How does a protein take hold of a pocket lined with aromatic rings and rimmed by charged side chains and exposed backbone? It has to cover the oily surface while compensating the polar groups for the water they lose. That is our problem with FK506-binding protein 1.

Here is the target: MGVEITIIKEGKGNIPPVGSNVTVHHAGTLTNGTVFDSSRKRGQPFNFKLGAGQVIKGWDEGVAKMKVGETSKLTISPDFGYGARGAGGVIPPNATLVFEVELITFK

And here is the starting minibinder, 89 residues long: EVFEEEAEFSKANLERLAKKLKLSDEEAEKVWNRLQELYKNSKGKAVSFRIKAYQKGENKYIKAIIRFDDGTEDQFVVYPDGEIFIYAM

Predicted starting complex, target first:
Amino acid sequence: MGVEITIIKEGKGNIPPVGSNVTVHHAGTLTNGTVFDSSRKRGQPFNFKLGAGQVIKGWDEGVAKMKVGETSKLTISPDFGYGARGAGGVIPPNATLVFEVELITFK
Amino acid sequence: EVFEEEAEFSKANLERLAKKLKLSDEEAEKVWNRLQELYKNSKGKAVSFRIKAYQKGENKYIKAIIRFDDGTEDQFVVYPDGEIFIYAM
């Protein structure tokens, strides 16, 4: 239960402190391979305040353990994602989410 | 340069925003159909449903911003080809 992190490419930078503004590129898929999010498709990196509840819980916990320059797979259990509610028919109830996340920078 | 414009969800507002993004009739229909699906799925629980046109260069989409009575919010991105994504929020 929670978030499992698998390093794809090791980063050499610092780990962002809670409260910092992080910048990532990412893609999210369901376990069946359906892509539900991609920052590269949107043409912009994604920015959020780490540990502030601005993103799903699996992200706040997972990205807080990554180094700048790291690309990792975050496998997020439903209760750290969208739970039993799901989201708009795009995320089904009780869905496990898989994200590939590249931590670009923080400030 | 970035273009952004937000409006309440309605067919008239979507048609207006789609014209500003220079979407074809087919693209506007695909986006409309996706937004209607989101609206149906949110009905009974949503307290607001807003749409926001976005364009930077050739990258354009309509964002759906749906707030619920428990204070939570879903944000979806609908592309001109009808593809739909959700922010990790």
């Amino acid at each position: 239960m929670g978030v499992e992190i698998t390093i794809i490419k090791e980063g050499k930078g610092n780990i962002p402190p809670v409260g910092s503004n992080v910048t990532v590129h990412h893609a999210g898929t369901l376990t069946n391979g359906t892509v539900f999010d991609s920052s590269r498709k949107r043409g912009q990196p994604f920015n959020f305040k780490l540990g502030a509840g601005q993103v799903i819980k699996g992200w706040d916990e997972g990205v807080a353990k990554m180094k700048v320059g790291e690309t990792s797979k975050l496998t997020i259990s439903p209760d750290f994602g969208y739970g039993a509610r799901g989201a708009g028919g795009v995320i089904p109830p009780n869905a496990t989410l898989v994200f590939e996340v590249e931590l670009i920078t923080f400030k | 340069e970035v273009f952004e414009e937000e409006a309440e969800f309605s067919k008239a507002n979507l048609e207006r925003l789609a014209k500003k993004l220079k979407l074809s009739d087919e693209e506007a229909e695909k986006v409309w159909n996706r937004l209607q699906e989101l609206y149906k799925n949110s009905k009974g629980k949503a307290v607001s449903f807003r749409i926001k046109a976005y364009q930077k260069g050739e990258n354009k989409y309509i964002k759906a911003i749906i707030r619920f009575d428990d204070g939570t919010e879903d944000q979806f991105v609908v592309y001109p080809d009808g593809e739909i994504f959700i922010y990790a929020m």

Every structure and binding effect we discuss is computed, and none is measured. Each variant is built from, and compared with, the working design, meaning the best one so far.

## Variant 1: position 88

We begin with p.Ala88Pro, in the binder's terminal loop, and predicted affinity is much higher. Alanine touches target Trp59 and Phe99 and makes a backbone hydrogen bond with Ile56. Proline keeps these and adds target His26 and Phe46, so its ring probably fills the pocket better while restraining the loop. We carry it forward.

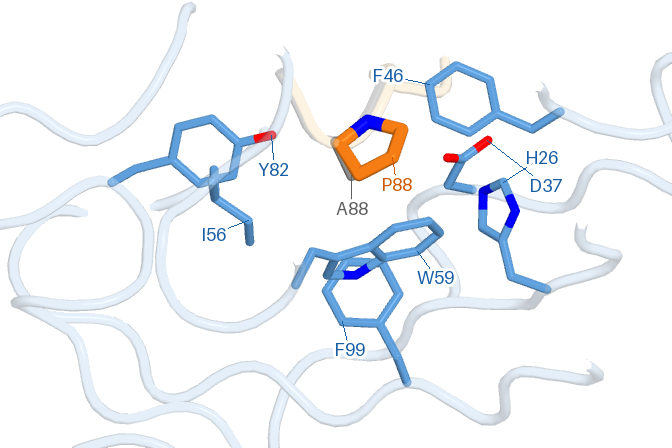
Here is p.Ala88Pro, old side chain gray and new orange, with target residues including His26, Phe46, Trp59 and Phe99 in blue. These views use one predicted model apiece and draw its polar contacts as dashes; a bond that most other predictions lack is treated as absent in the text.

## Variant 2: position 88

The substitution p.Pro88Ile brings a large predicted loss. Isoleucine still meets target Phe46, Trp59 and Phe99, and gains Val55 and a backbone hydrogen bond to Tyr82, but loses His26 and the Ile56 bond. Hydrophobicity alone seems insufficient, and proline stays.

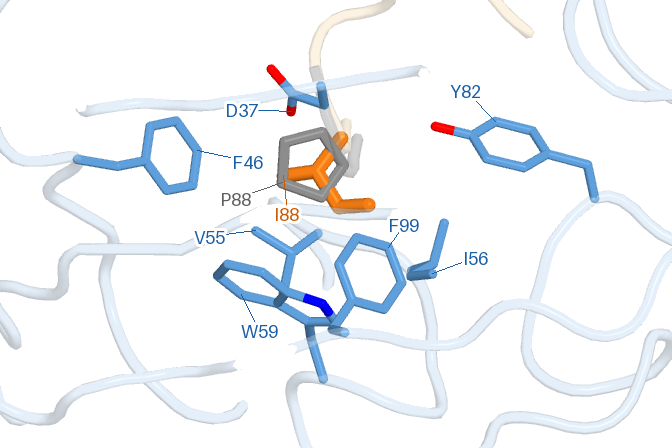
We see p.Pro88Ile with target Phe46, Val55, Ile56 and Tyr82.

## Variant 3: position 74

On the binder's fourth strand, p.Asp74Glu is predicted to improve binding. Aspartate forms a salt bridge with target Arg85, whereas glutamate here only grazes Ala87 and Gly88. These contacts do not explain the gain, but Glu74 joins the working design.

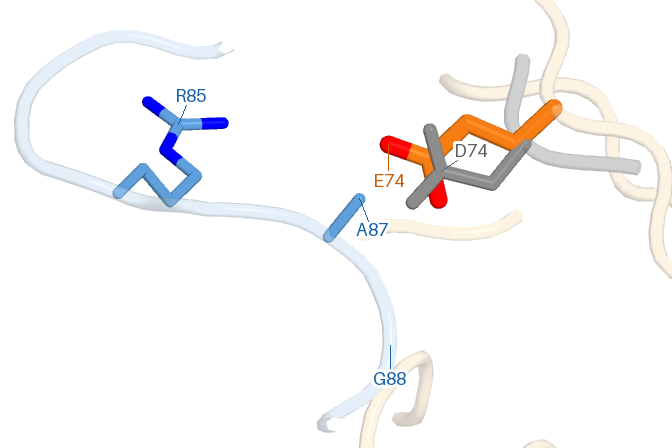
Target Arg85, Ala87 and Gly88 appear with p.Asp74Glu.

## Variant 4: position 87

Back in the terminal loop, p.Tyr87Ile gives a far poorer predicted binder. Both residues lie against target Arg42 and Phe46 and bond through their backbone to Tyr82, but only tyrosine hydrogen-bonds to Arg42. That bond, the flat ring or both probably matter, so we keep tyrosine.

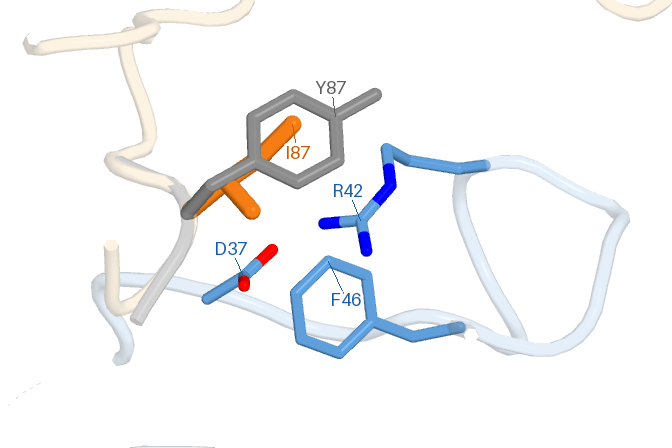
This is p.Tyr87Ile with target Asp37, Arg42 and Phe46.

## Variant 5: position 88

With Glu74 now present, p.Pro88Ile is again predicted to impair binding severely. Isoleucine touches target Phe46, Ile56, Trp59 and Phe99, yet once more lacks proline's His26 contact and backbone bond to Ile56. Its branched shape may seat the loop differently, and we retain proline.

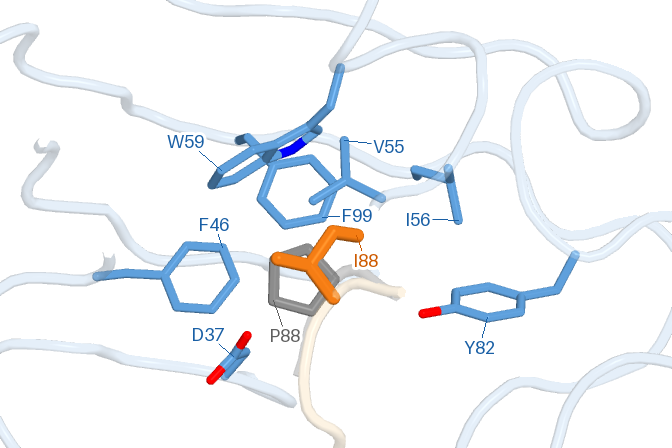
Target Phe46, Ile56, Trp59 and Phe99 are drawn around p.Pro88Ile.

## Variant 6: positions 59 and 61

With p.Asn59Tyr + p.Tyr61Ser, on the third strand, predicted affinity is lower. Binder Tyr59 rests against target Arg42 instead of bonding to its backbone, while Ser61 gives up tyrosine's Arg42 contact. Elsewhere, binder Tyr87 loses its Arg42 bond and Pro88 its contact with target His26. We cannot divide the blame, and keep neither substitution.

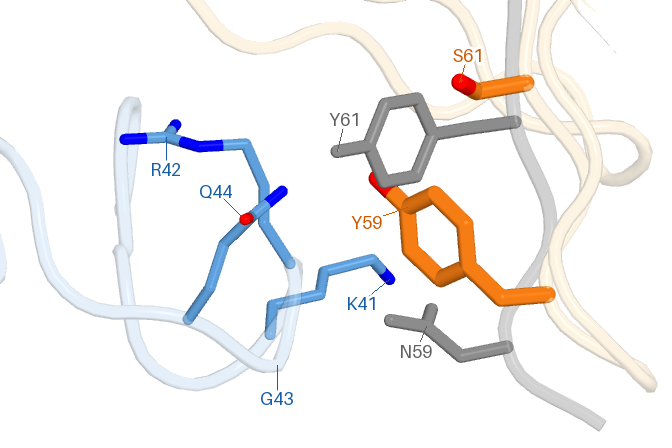
We see p.Asn59Tyr + p.Tyr61Ser with target Lys41 through Gln44.

## Variant 7: position 85

On the fifth strand, p.Phe85Ser produces a predicted loss. Phenylalanine spreads across target Val35, Phe36, Asp37 and Lys41; serine reaches only Asp37, with a hydrogen bond. That bond apparently cannot repay the lost packing, so phenylalanine remains.

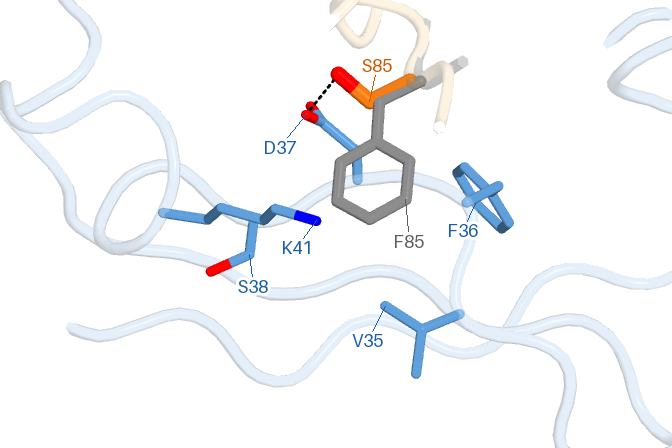
Here is p.Phe85Ser with target Val35, Phe36, Asp37 and Lys41.

## Variant 8: position 88

The reversal p.Pro88Ala lowers predicted affinity sharply. Alanine touches target His26, Phe46 and Trp59 but misses Phe99, and its backbone bonds to Asp37 instead of Ile56. Binder Tyr87 also loses its bonds to target Arg42 and Tyr82, and Ile86 its contact with target Val90. Proline, which we keep, seems to position its neighbours too.

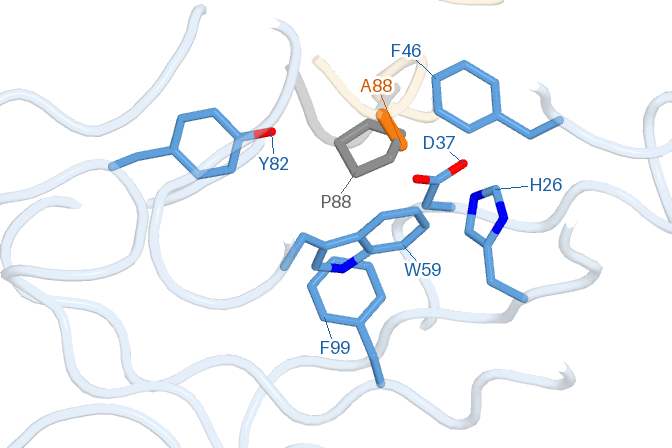
Target His26, Asp37, Phe46 and Trp59 accompany p.Pro88Ala.

## Variant 9: position 86

At the end of the fifth strand, p.Ile86Phe makes a much poorer predicted binder. Isoleucine pairs its backbone with target Phe36 and nestles among Phe36, Tyr82, Val90 and Ile91. The ring may be too bulky, though this variant cannot be placed reliably enough to tell. Isoleucine stays.

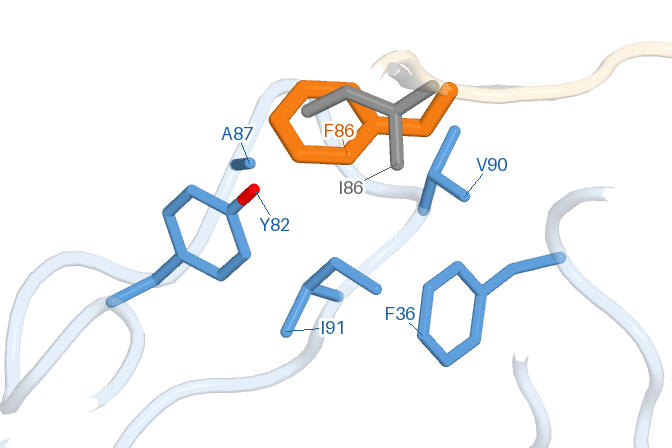
This view shows p.Ile86Phe with target Phe36, Tyr82, Val90 and Ile91.

## Variant 10: position 59

After p.Asn59Gln, predicted affinity is essentially unchanged. Asparagine bonds to the backbone of target Arg42; the longer amide bonds to that of Lys41 and leans on Arg42. It looks like an even trade, and the working design stands.

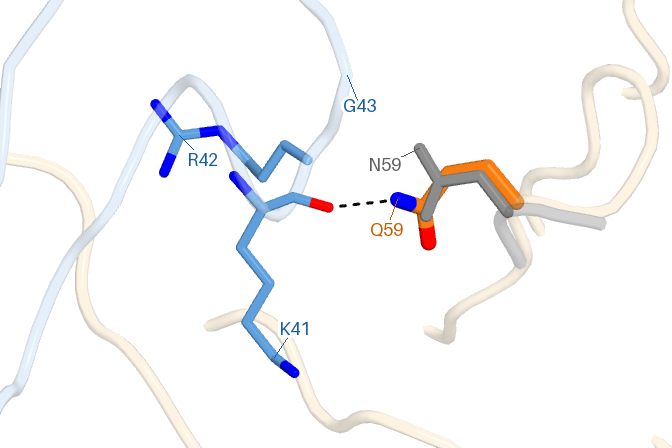
We see p.Asn59Gln with target Lys41, Arg42 and Gly43.

## Variant 11: position 85

For p.Phe85Arg, the predicted loss is large. Arginine exchanges the ring's broad packing for a salt bridge to target Asp37 and contact with Ser38, including a hydrogen bond, but sits near positively charged Arg42. Binder Asn59 and Tyr61 lose their hold on that residue, and Tyr79 on target Lys41. Repulsion and lost packing plausibly outweigh new contacts from binder Phe68, Asp70 and Thr72 to the target's own Arg85. We keep phenylalanine.

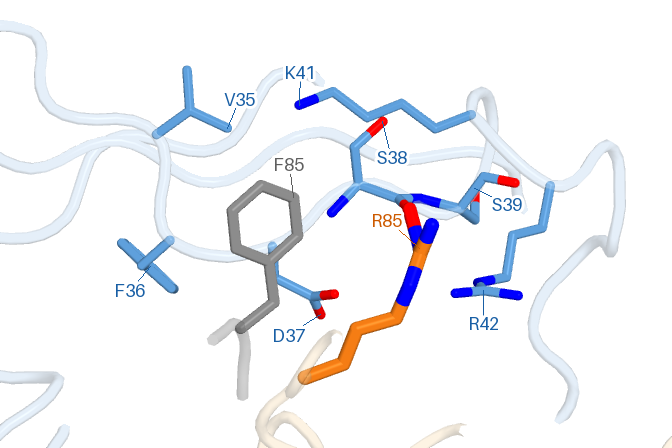
Target Asp37, Ser38, Lys41 and Arg42 appear with p.Phe85Arg.

## Variant 12: position 74

The substitution p.Glu74Tyr leaves predicted binding about the same. Where glutamate skims the surface, tyrosine lies against target Tyr82 and Ala87 and bonds to the Gly86 backbone. Added contacts need not bring a gain, and Glu74 remains.

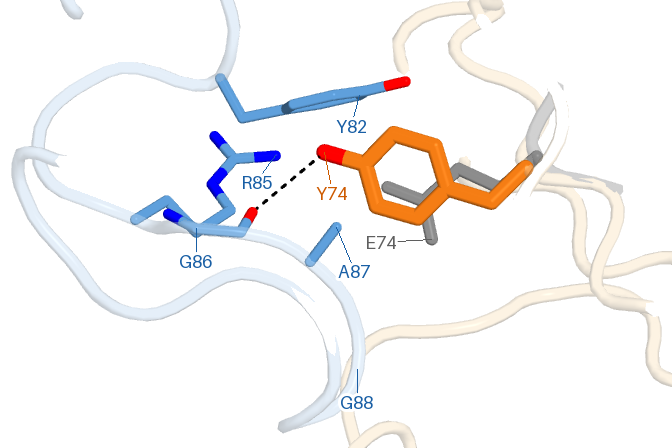
Here is p.Glu74Tyr with target Tyr82, Gly86 and Ala87.

## Variant 13: position 61

On the third strand, p.Tyr61Glu is predicted to impair binding. You might expect an acid to suit target Arg42, but glutamate hardly reaches it, and binder Asn59 and Tyr87 lose their hydrogen bonds to it. Tyrosine's ring may hold that arginine in place, and we retain it.

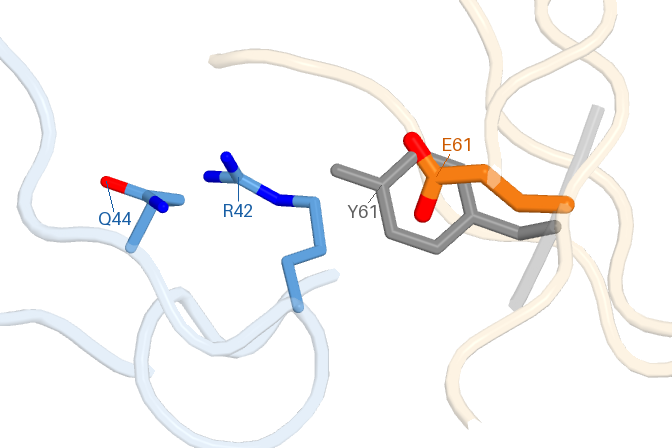
Target Arg42 and Gln44 are drawn with p.Tyr61Glu.

## Variant 14: position 85

With p.Phe85Tyr, predicted affinity holds about level. Tyrosine preserves the contacts with target Val35, Phe36, Asp37 and Lys41 and adds Ser38. Set beside serine and arginine, this suggests that the aromatic ring is what counts. The working design keeps phenylalanine.

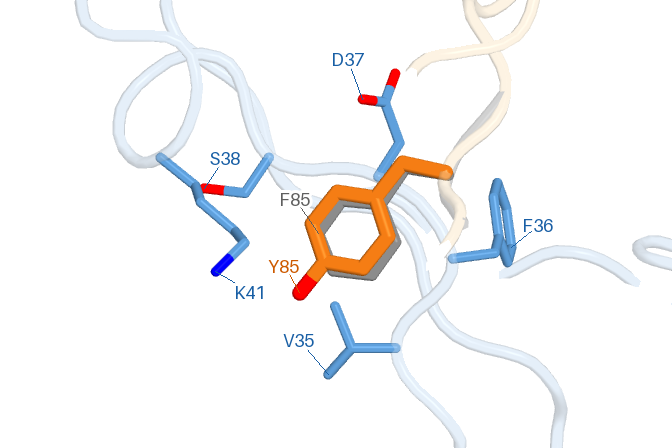
This is p.Phe85Tyr with target Val35 through Ser38, and Lys41.

## Variant 15: positions 76 and 86

Together, p.Phe76His + p.Ile86Phe cause a large predicted loss. Binder Phe76, on the fourth strand, ordinarily covers target Ala87, Gly88 and Val90, sharing Val90 with binder Ile86. No trustworthy arrangement emerges for the pair, and we set it aside. Since p.Ile86Phe does this alone, histidine's effect remains unknown.

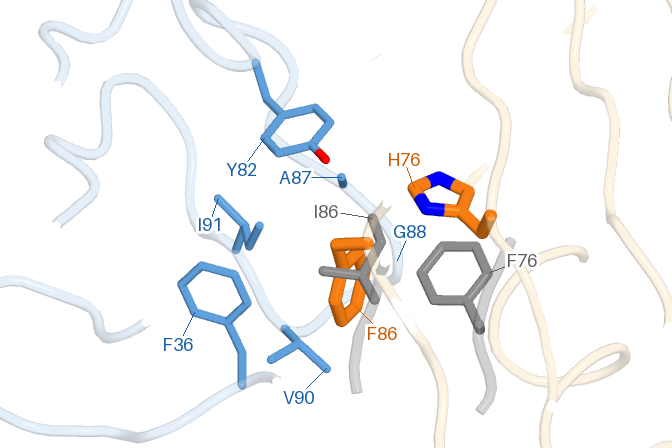
We see p.Phe76His + p.Ile86Phe with target Phe36, Ala87, Gly88 and Val90.

## Variant 16: positions 86 and 88

Predicted affinity is far lower with p.Ile86Val + p.Pro88Trp. The original residues supply backbone bonds to target Phe36 and Ile56, but the variant's placement is too uncertain to read new contacts. Tryptophan may overfill the pocket, although its effect is not isolated. Neither substitution goes forward.

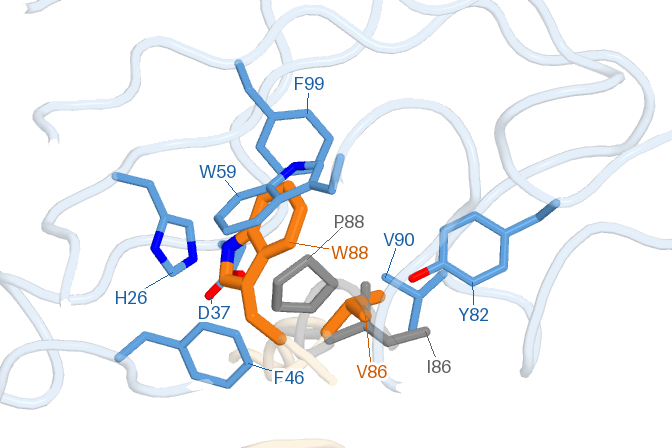
Laid onto the working design's pose, p.Ile86Val + p.Pro88Trp appears with target His26, Phe46, Trp59 and Val90.

## Variant 17: position 86

By itself, p.Ile86Val yields a poorer predicted binder. Valine keeps the backbone bond and the packing with target Phe36, Val90 and Ile91, but no longer reaches Tyr82. A new salt bridge from binder Asp70 to target Arg85 apparently does not compensate, so isoleucine stays. This milder loss suggests that tryptophan added to the previous one.

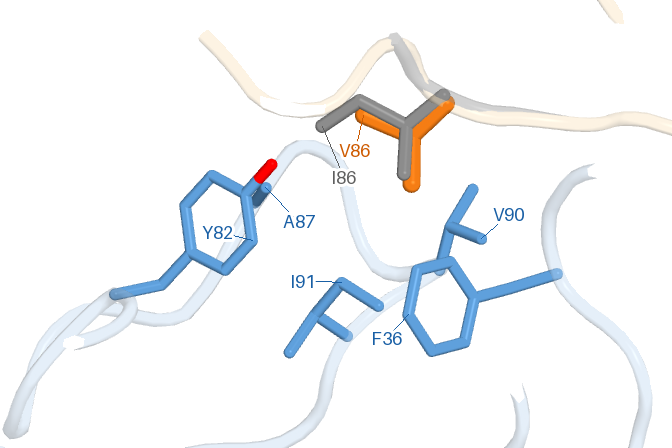
Target Phe36, Tyr82, Val90 and Ile91 accompany p.Ile86Val.

## Variant 18: positions 42 and 59

The pair p.Ser42Tyr + p.Asn59Trp gives a predicted gain. On the binder's second helix, serine has no lasting contact, whereas tyrosine rests on target Gly88 and bonds to its backbone. The binder's new Trp59 trades asparagine's hydrogen bond for packing against target Arg42 and Gly43, and binder Tyr61 now bonds to the Arg42 backbone. Covering more of the rim may help, but neither substitution can take sole credit. We keep both.

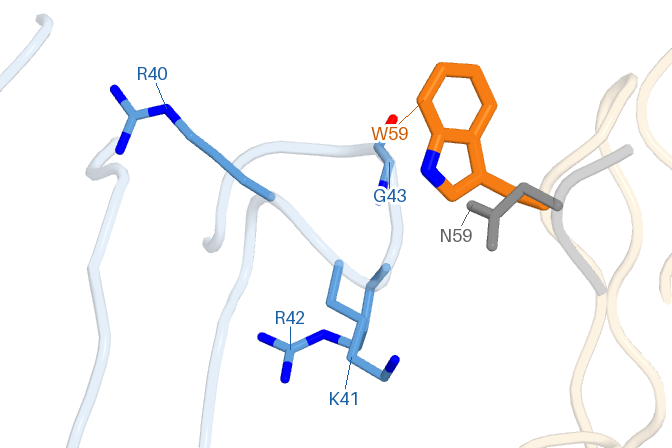
Here is p.Asn59Trp with target Arg40 through Gly43.

## What this target wants

The best design carries p.Ser42Tyr + p.Asn59Trp + p.Asp74Glu + p.Ala88Pro. It is a far better predicted binder than the start, with a confidently modelled interface.

Its sequence is: EVFEEEAEFSKANLERLAKKLKLSDEEAEKVWNRLQELYKNYKGKAVSFRIKAYQKGEWKYIKAIIRFDDGTEEQFVVYPDGEIFIYPM

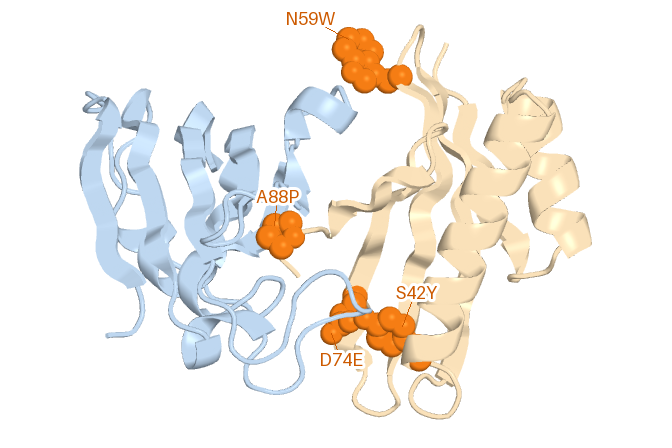
The whole final complex shows the target pale blue, the binder pale orange and the side chains that differ from the start as orange spheres.

The predictions favor an interface carried by binder positions 85 to 88. They prefer phenylalanine or tyrosine at 85, lying across target Val35 to Asp37 and Lys41; isoleucine at 86, reaching target Tyr82; tyrosine at 87, engaging target Arg42; and proline at 88, seated in the aromatic pocket. Backbone hydrogen bonds to target Phe36 and Ile56 hold this segment in the model.

Around it, they favor binder Tyr61 against target Arg42 and, as a pair, binder Tyr42 and Trp59 on the rim. At binder position 74, glutamate does better than aspartate and forms a salt bridge with target Arg85 in the final model, though tyrosine does about as well.

They argue against alanine or isoleucine at 88, isoleucine at 87, and valine or phenylalanine at 86. They also discourage giving up a well-packed ring at 85 or 61 for a polar or charged side chain, even when an opposite charge lies nearby.